# An antibody Fv against ribosomal protein uL6

The target was large ribosomal subunit protein uL6: MAYKASSIIRGMIEGVTNGFIKELNIVGVGYKAAVAGKNLNLALGFSHPVNLPIPTGITVETPKPTIIIIKGIDKEQVGQFAALIRSYKMPEPYLGKGILYKDEKIIRKAGKAAGK

The starting Fv, with VH and VL each numbered sequentially, was: VH: QVQLQQSGPELVRPGASVKMSCKASGYTFTDYLMHWVKQRPGQALEWIGMIYPGAGTATLNQKFRGKATLNVDKSSNTAYMQLSSLTSEDSAVYYCARFEGALKYWGQGTTLTVSS VL: DIQMTQSPASLSASVGETVTITCRASENVYNLLTWYQQKQGKSPQLLVYNADNLAEGVPSRFSGSGSGTQFSLKINSLQPEDFGGYFCQHGYFPSSTFGGGTKLEVK

The predicted pose of the binder on its target:
């Protein structure tokens, strides 16, 4: 099968055919996300929402206000943008609120993306 | 206690390369973006770029493409920056800083002096 | 790149005075504007994030305001420890720019 190439080549083939996906979950009363044009708007309990421009090559979906799905053909760009989003409200031990990777405690294998 | 301990001062010749480090402690290194910032004596801060240690992916200010390279070593909780083809314009203090919506925790800075 | 124009570049004031420092962005950065304080020879310290949110431990005499392209940092009733450098930064990634800085000096 063509998709059994080396890890680097496999990652490139997977990016072209399927795209890379990261999912973030938002925990906290009143915390939510919405896509507005070219921006991702995050309501995180600050005085105003955080408005993040969506980079070229990235598609963002918010199927629910508490779920952010980040897609793109460049695995590194997808990961970098997901990390940026999460950084605006890191999970705190005392409150339990924040933005989390869906499966961030699970080590993932790519291709059919399972988290590690 | 969140701490960022940077490597010591460097004195180097023009044309050489230098690699400086930023050792993180007191938090989960792979969960937060690390930023790098340049400051020449008496001058403004200049953003170099950021790196997501979880995947090792970096975004650089276009001004520093070809000049700076950002890496991490997850096993030692250390971020690295290499500067190449050094000139006197690279003489500055360089900071690492952890991002969580803003640059909240800063290293003490590494002073680089290029030939004098 | 989005340019940040910070003014004034230097400012002399007495303890007890109120001062205002401004930053103007060349393009809309929404509320993604951060203020830092930097004492001479020290690392920057976070003062205000997202334009108007005080960082933990920052005295209430500091306040930030603004959105879009125009931002201000106000310091009411200056204290001796407030003299030093001040910088703004826009966080409209994937790029970021600091303002040119303001030296706040005792008169």
């Amino acid at each position: 099968m063509a998709y059994k190439a080396s890890s680097i080549i496999r990652g490139m083939i997977e990016g072209v055919t399927n795209g890379f996906i990261k999912e973030l979950n938002i925990v906290g009363v009143g915390y939510k996300a919405a896509v507005a044009g070219k921006n991702l708007n995050l309501a995180l309990g600050f005085s105003h929402p955080v408005n993040l421009p969506i980079p070229t090559g990235i598609t963002v979906e918010t199927p629910k206000p508490t779920i952010i799905i980040i897609k793109g053909i460049d695995k590194e760009q997808v990961g970098q943008f997901a990390a940026l989003i999460r950084s605006y409200k890191m999970p705190e031990p005392y409150l339990g609120k924040g933005i989390l990777y869906k499966d961030e405690k699970i080590i993932r294998k790519a291709g059919k993306a399972a988290g590690k | 206690q969140v701490q960022l301990q940077q490597s010591g001062p460097e004195l180097v010749r023009p044309g050489a390369s230098v690699k400086m480090s930023c050792k993180a402690s007191g938090y989960t290194f792979t969960d937060y973006l690390m930023h790098w910032v340049k400051q020449r004596p008496g001058q403004a801060l200049e953003w170099i770029g950021m790196i997501y240690p979880g995947a090792g992916t970096a975004t650089l200010n276009q001004k520093f493409r070809g000049k700076a390279t950002l890496n991490v070593d997850k096993s030692s909780n250390t971020a690295y920056m290499q500067l190449s083809s050094l000139t006197s314009e690279d003489s500055a203090v360089y900071y690492c800083a952890r991002f969580e919506g803003a640059l909240k925790y800063w290293g003490q800075g590494t002073t680089l002096t290029v030939s004098s | 790149d989005i340019q940040m124009t910070q003014s004034p570049a230097s400012l002399s004031a007495s303890v007890g005075e109120t001062v205002t420092i401004t930053c103007r962005a060349s393009e809309n950065v929404y509320n993604l504007l951060t203020w830092y304080q930097q004492k001479q020879g020290k690392s920057p310290q976070l003062l205000v994030y997202n334009a108007d949110n005080l960082a933990e431990g920052v005295p209430s005499r500091f306040s930030g305001s603004g959105s879009g392209t125009q931002f201000s940092l106000k310091i009411n009733s200056l204290q001796p420890e407030d003299f030093g450098g001040y910088f703004c930064q826009h966080g409209y990634f994937p790029s970021s720019t600091f303002g040119g800085g303001t030296k706040l000096e005792v008169k």

All structures here were modeled, so every effect on binding is a prediction rather than a measurement.

## The heavy-chain loops on the target helix

Consider VH F99→L with VH G101→F, which was predicted to worsen binding greatly. In CDR-H3, F99 had rested against target S87 and Y88, while G101 formed a backbone-to-backbone hydrogen bond with S87. The candidate could not be placed reliably on the target, leaving no new contacts to explain the result.

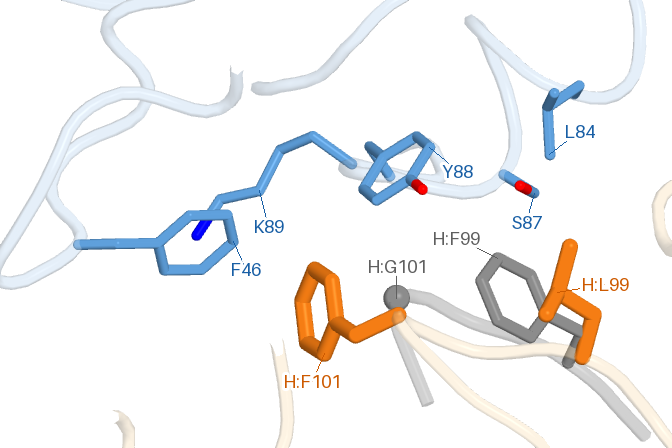
VH F99→L and G101→F, with old side chains in gray, new ones in orange, and target F46, L84, S87, Y88 and K89 in blue. Here and below, any dashes link polar atoms that lie close in one sampled model; the discussion ignores those that don't recur across predictions.

Our model estimated that VH T57→S boosted binding. This CDR-H2 residue still touched target E76, and its backbone gained a hydrogen bond to target Q80. Removing the methyl group may have let the loop settle against the helix, although VL D52 lost its bond to target S47. This candidate became the parent sequence, the basis for further replacements.

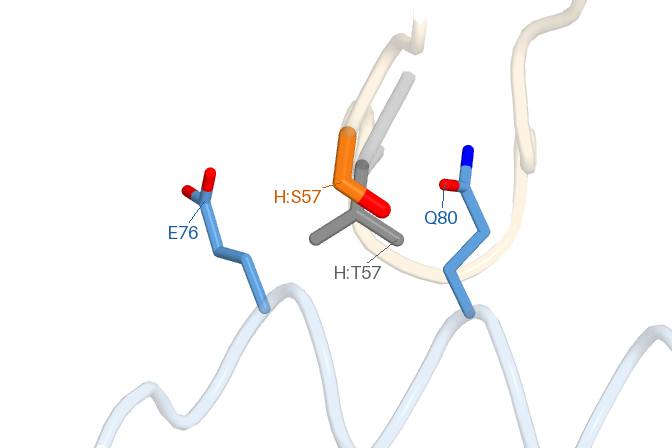
VH T57→S beside target E76 and Q80.

## The light-chain loops along the target strand

Following VL N50→D and VL G91→D, the complex was predicted to be far less stable. N50 in CDR-L2 had only grazed target F46, V50 and Y88, and G91 in CDR-L3 had no consistent contact. No dependable binding arrangement emerged. Burying a carboxylate near nonpolar side chains is costly, which offers one possible explanation.

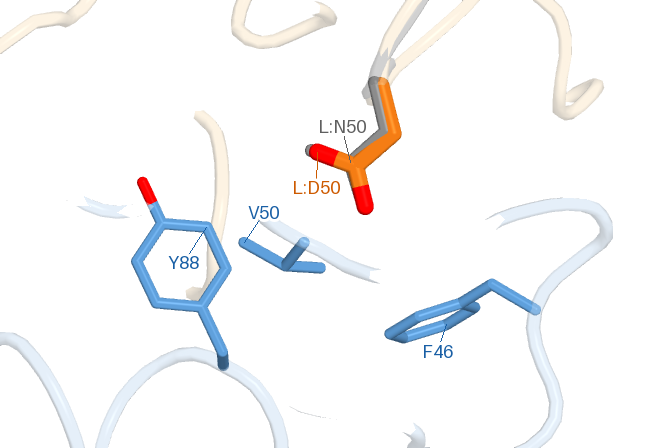
VL N50→D, overlaid on the parent's pose, near target F46, V50 and Y88.

Consider VL L32→V with VL F93→M, which weakened predicted binding. In CDR-L1, leucine had spanned target N51, L52 and P53, whereas the shorter valine reached only L52. In CDR-L3, methionine traded the ring's contact with target L84 for Q77, Q80 and F81. VL Y92 also lost target P53, so thinner packing along the strand may have contributed.

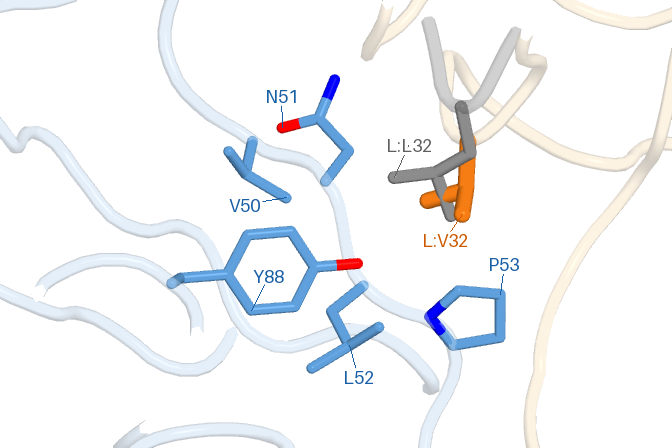
VL L32→V near target V50, N51, L52, P53 and Y88.

Our model estimated that VL N31→H with VL F93→Y boosted binding greatly. In CDR-L1, N31 had bonded to the backbone of target P49; histidine instead packed against target H48 and hydrogen-bonded to it. Tyrosine preserved the aromatic contact with target L84. Elsewhere, VL N50 gained a bond to the target H48 backbone, VL Y92 to target N39, and VH S57 to the target E76 backbone. Both replacements entered the parent sequence, their separate contributions unknown.

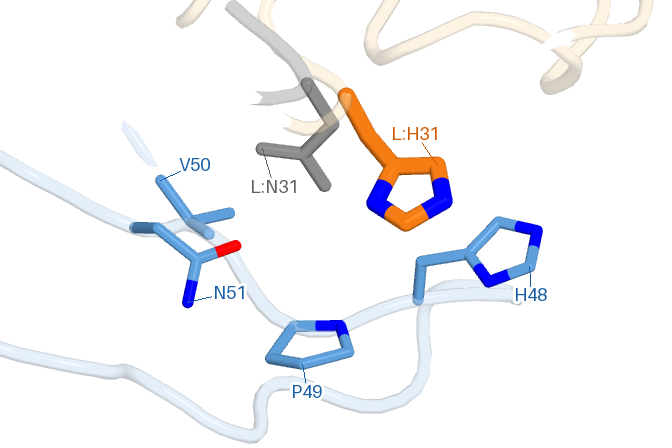
VL N31→H beside target H48, P49, V50 and N51.

Following VL Y30→A and VL Y49→L, the modeled complex was about equally stable. Alanine in CDR-L1 gave up the tyrosine's packing and hydrogen bond with target N39 but still touched N51. Leucine at framework position 49 maintained the contact with target F46. Neither ring appeared essential, but the parent sequence was kept.

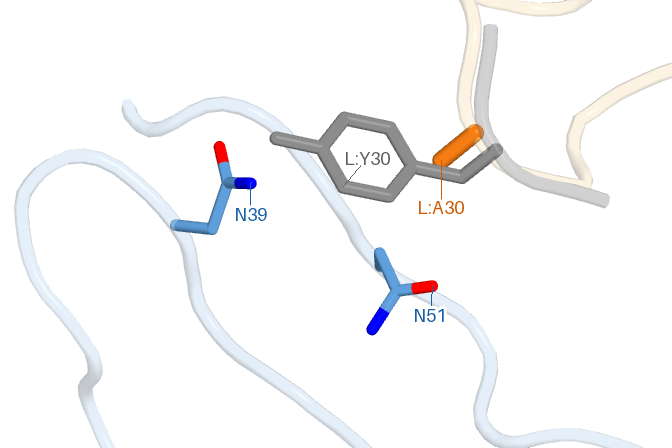
VL Y30→A beside target N39 and N51.

## Around target A83 and L84

Consider VH L33→Q with VH Y52→F, which was expected to worsen binding sharply. L33 in CDR-H1 had covered target A83 and L84, while glutamine only brushed Q80 and L84. In CDR-H2, phenylalanine retained target G79 and A83 but lost Q80. A polar amide probably suited this nonpolar patch poorly, though either replacement could have been responsible.

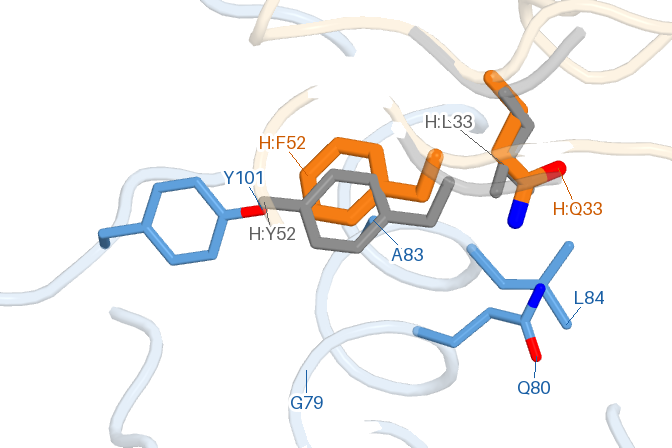
VH L33→Q and Y52→F near target G79, Q80, A83, L84 and Y101.

Our model estimated that VH Y52→V with VH G101→H greatly diminished binding. The smaller valine no longer reached target G79. Histidine met target F46 and Y88 but lacked glycine's backbone bond to S87. The Fv shifted on the target, and VH S57 lost its bonds to target E76 and Q80.

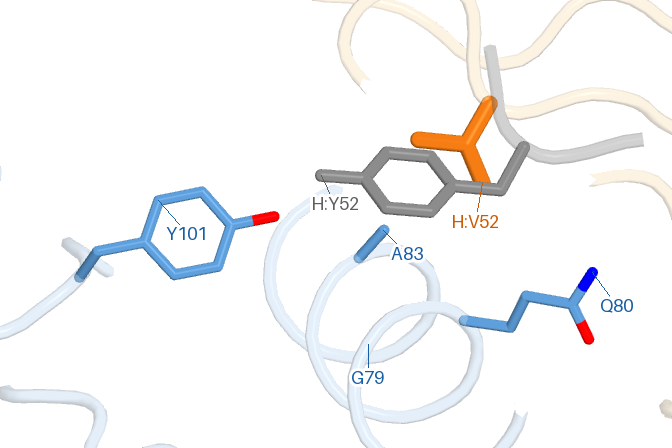
VH Y52→V near target G79, Q80, A83 and Y101.

Following VH E100→A and VL Y93→V, the computed complex was much less stable. E100 in CDR-H3 had leaned on target M90, whereas alanine merely skimmed target S87. Valine still touched target L84, with less surface to offer than tyrosine. Shortening both side chains may have loosened the fit, and VL H31 lost its bond to target H48.

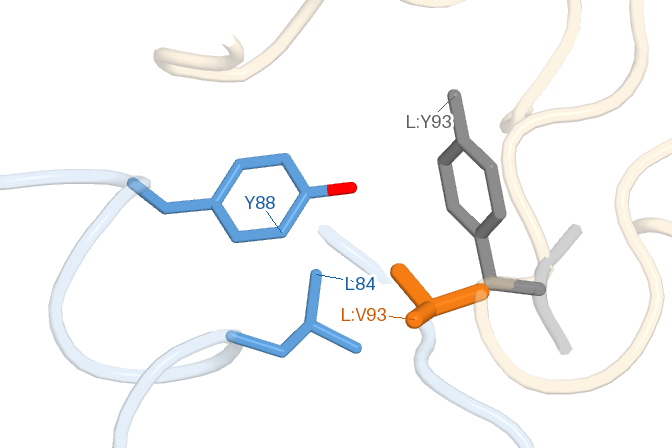
VL Y93→V beside target L84 and Y88.

Consider VH L33→N with VH G101→K, which lowered predicted affinity steeply. Asparagine exchanged leucine's packing on target A83 and L84 for a bond to the Q80 backbone. Lysine kept the backbone bond to target S87 and added contact with F46 and Y88. These gains apparently could not offset the lost nonpolar cover and the loss of bonds from VL H31 and N50 to target H48.

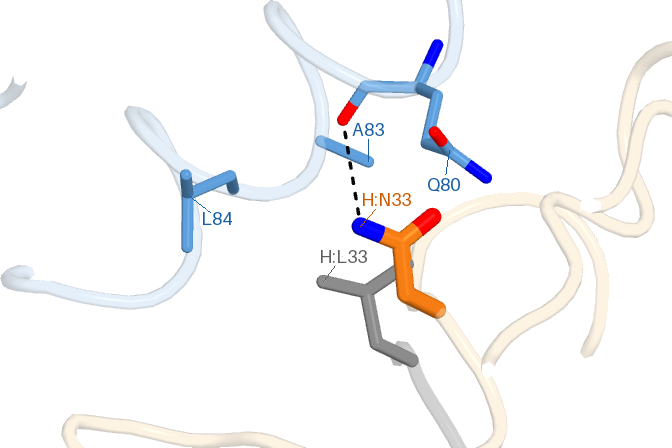
VH L33→N beside target Q80, A83 and L84.

## CDR-H3 and the light chain around target S87 and Y88

Our model estimated that VH F99→T diminished binding severely. Phenylalanine had lain against target L84, S87 and Y88, while threonine scarcely reached S87. VH E100 also lost its contact with target M90. This lone replacement suggested that the ring filled an important space and supported its neighbors.

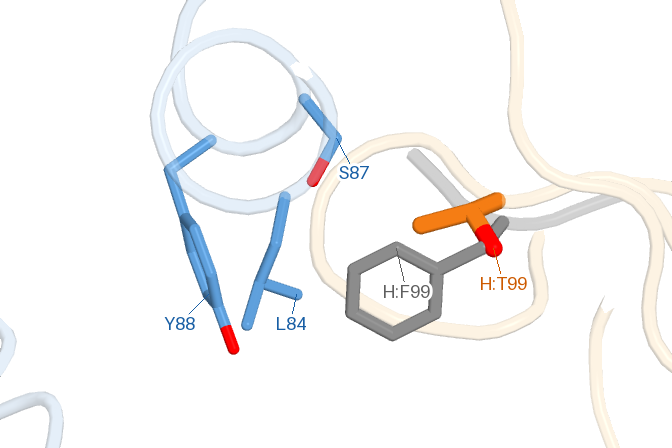
VH F99→T facing target L84, S87 and Y88.

Following VL Y92→P, the complex was predicted to be less stable. The CDR-L3 tyrosine had hydrogen-bonded to target N39 and packed against P53. Proline, lacking both the reach and the hydroxyl, touched target L84 instead. New contacts from VL Y93 to target P55 and F81 seemed insufficient to compensate.

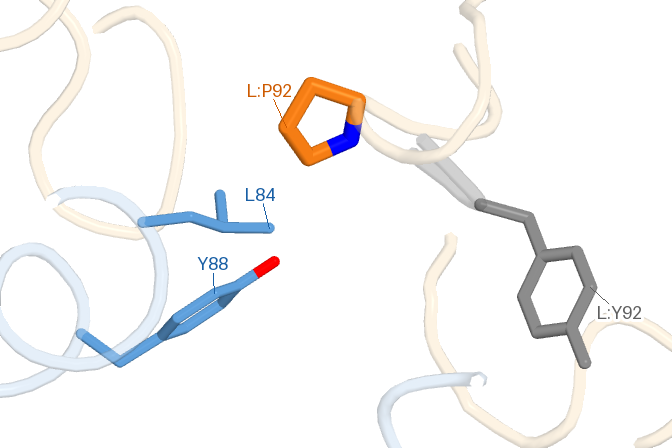
VL Y92→P near target L84 and Y88, with the parent overlaid on the new pose.

Consider VH F99→Y, which was predicted to make binding far worse. Tyrosine retained the packing against target L84, S87 and Y88 and added a hydrogen bond to Y88, so the contacts alone did not explain the loss. Perhaps the hydroxyl crowded the site or was costly to remove from water.

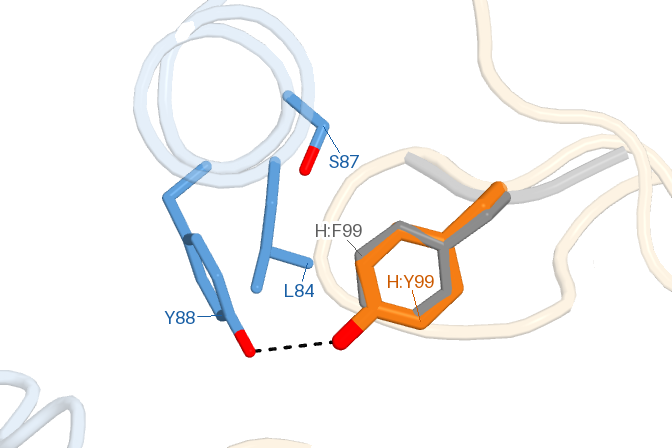
VH F99→Y facing target L84, S87 and Y88.

Our model estimated that VH E100→W reduced binding greatly. Both side chains contacted target M90. Elsewhere, VL Y92 lost its bond to target N39, and VH D31 approached the similarly charged target E104. The bulky indole may have disturbed the wider fit, but its own contact gave no clear reason.

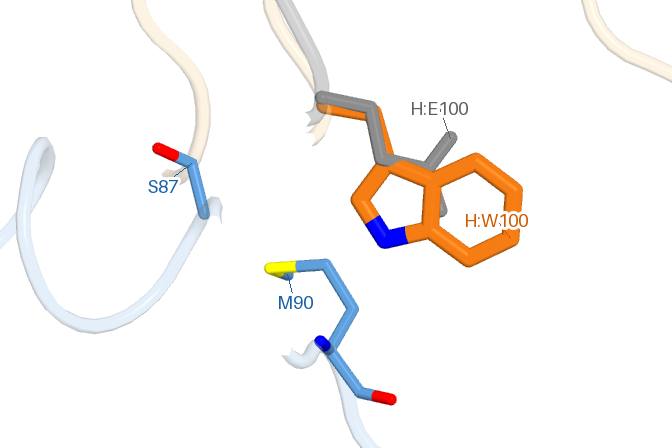
VH E100→W beside target S87 and M90.

Following VH F99→R and VH G101→I, the modeled complex was far less stable. Arginine touched and hydrogen-bonded to target S87 and Y88 but lost the ring's contact with L84. Isoleucine kept the backbone bond to target S87 and reached F46 and Y88. Placing a charge in phenylalanine's site plausibly outweighed these additions.

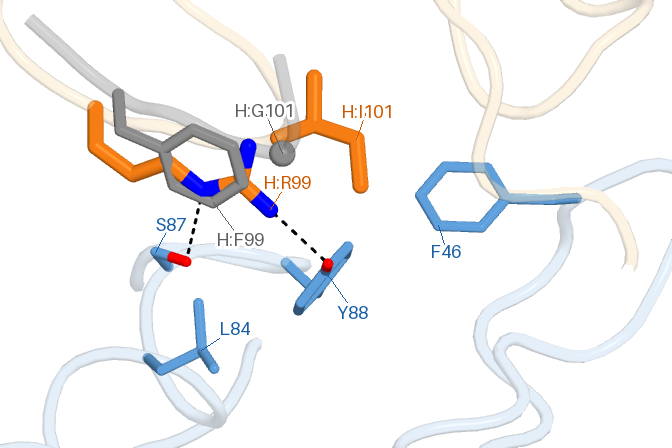
VH F99→R and G101→I among target F46, L84, S87 and Y88.

Consider VH G101→S with VL N50→Y, which greatly weakened computed binding. Serine preserved the backbone bond to target S87. Tyrosine exchanged asparagine's bond to the target H48 backbone for packing against F46, V50 and Y88. VH F99 meanwhile lost target L84, suggesting that the added bulk displaced more useful interactions.

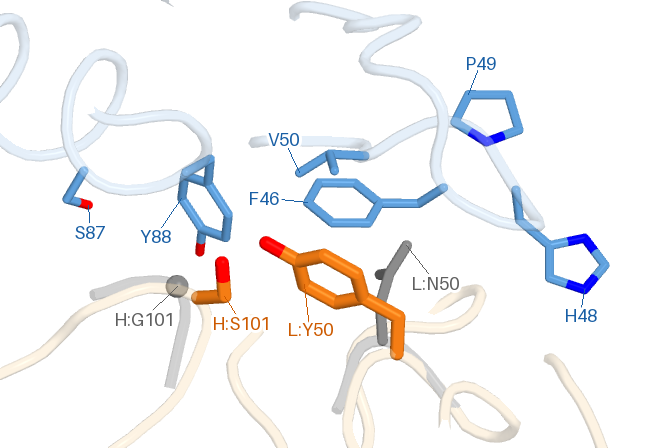
VL N50→Y and VH G101→S among target F46, H48, P49, V50, S87 and Y88.

Our model estimated that VH G101→R with VL Y30→T boosted binding. Arginine kept the backbone bond to target S87 and lay against F46 and Y88, whose aromatic rings can suit a guanidinium group. Threonine gave up target N39 but stayed against N51 and bonded to its backbone. VL N50 gained a bond to the target P49 backbone, and VL N53 bonded to target S47. Histidine, lysine and isoleucine at VH 101 had reached the same rings in poorer candidates, so that contact alone did not ensure a gain. Both replacements joined the parent sequence.

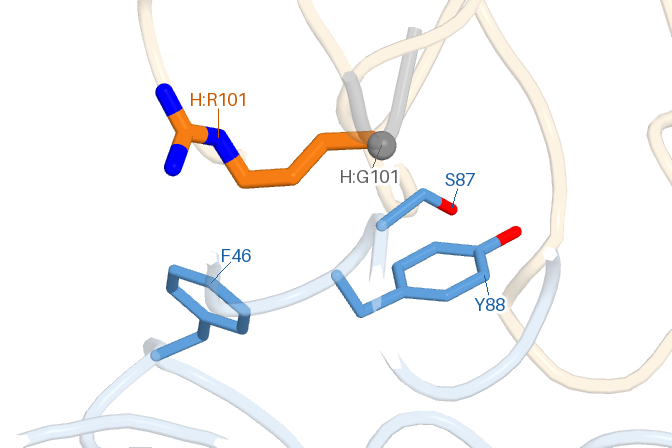
VH G101→R beside target F46, S87 and Y88.

Following VH F99→R and VL T30→Y, the predicted complex was much less stable. Arginine matched the ring's contacts with target L84, S87 and Y88 and added hydrogen bonds, while tyrosine regained target N39 at the expense of the N51 backbone bond. VL N50 lost its bonds to target H48 and P49, and VH R101 came near target K89. Charge burial and repulsion may both have contributed, and neither replacement was kept.

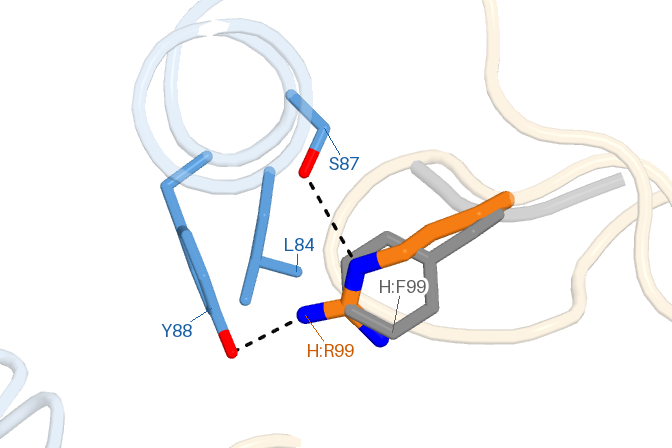
VH F99→R facing target L84, S87 and Y88.

## The whole interface

The best design carried VH T57→S and G101→R with VL Y30→T, N31→H and F93→Y, and was predicted to bind far better than the starting Fv.

Its sequence was: VH: QVQLQQSGPELVRPGASVKMSCKASGYTFTDYLMHWVKQRPGQALEWIGMIYPGAGSATLNQKFRGKATLNVDKSSNTAYMQLSSLTSEDSAVYYCARFERALKYWGQGTTLTVSS VL: DIQMTQSPASLSASVGETVTITCRASENVTHLLTWYQQKQGKSPQLLVYNADNLAEGVPSRFSGSGSGTQFSLKINSLQPEDFGGYFCQHGYYPSSTFGGGTKLEVK

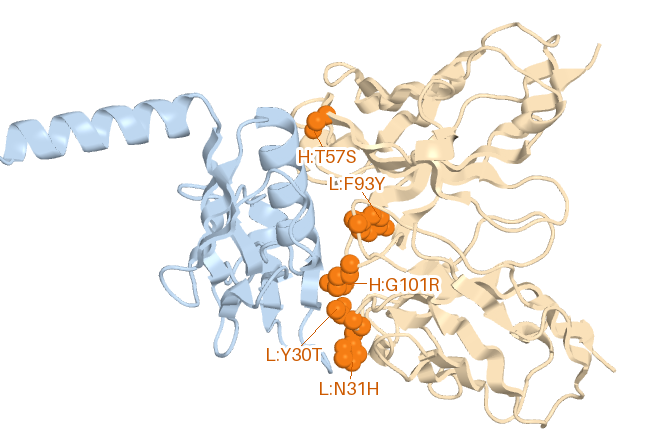
The final complex, with the target in pale blue, the Fv in pale orange, and side chains that differ from the start as orange spheres.

On the target helix, the predictions favored nonpolar cover over A83, L84 and Y88. The clearest preference was for phenylalanine at VH 99, where both threonine and tyrosine fared far worse. Paired replacements also supported keeping leucine at VH 33 and tyrosines at VH 52 and VL 93. Around this core, the predictions preferred a small serine at VH 57 and glutamate at VH 100, beside target M90.

Along the target strand and adjoining loop, they favored packing combined with hydrogen bonds: VL L32 against target L52, VL N50 at the H48 and P49 backbone, and VL Y92 between target N39 and P53. VL H31 against target H48 was favored together with VL Y93, as was VH R101 against target F46 and Y88 together with VL T30.

The predictions argued against polar or charged groups at VH 99, tryptophan at VH 100 and proline at VL 92. Less directly, they disfavored amides at VH 33 and paired aspartates at VL 50 and 91. An added hydrogen bond was not enough when it came with polarity in the nonpolar core.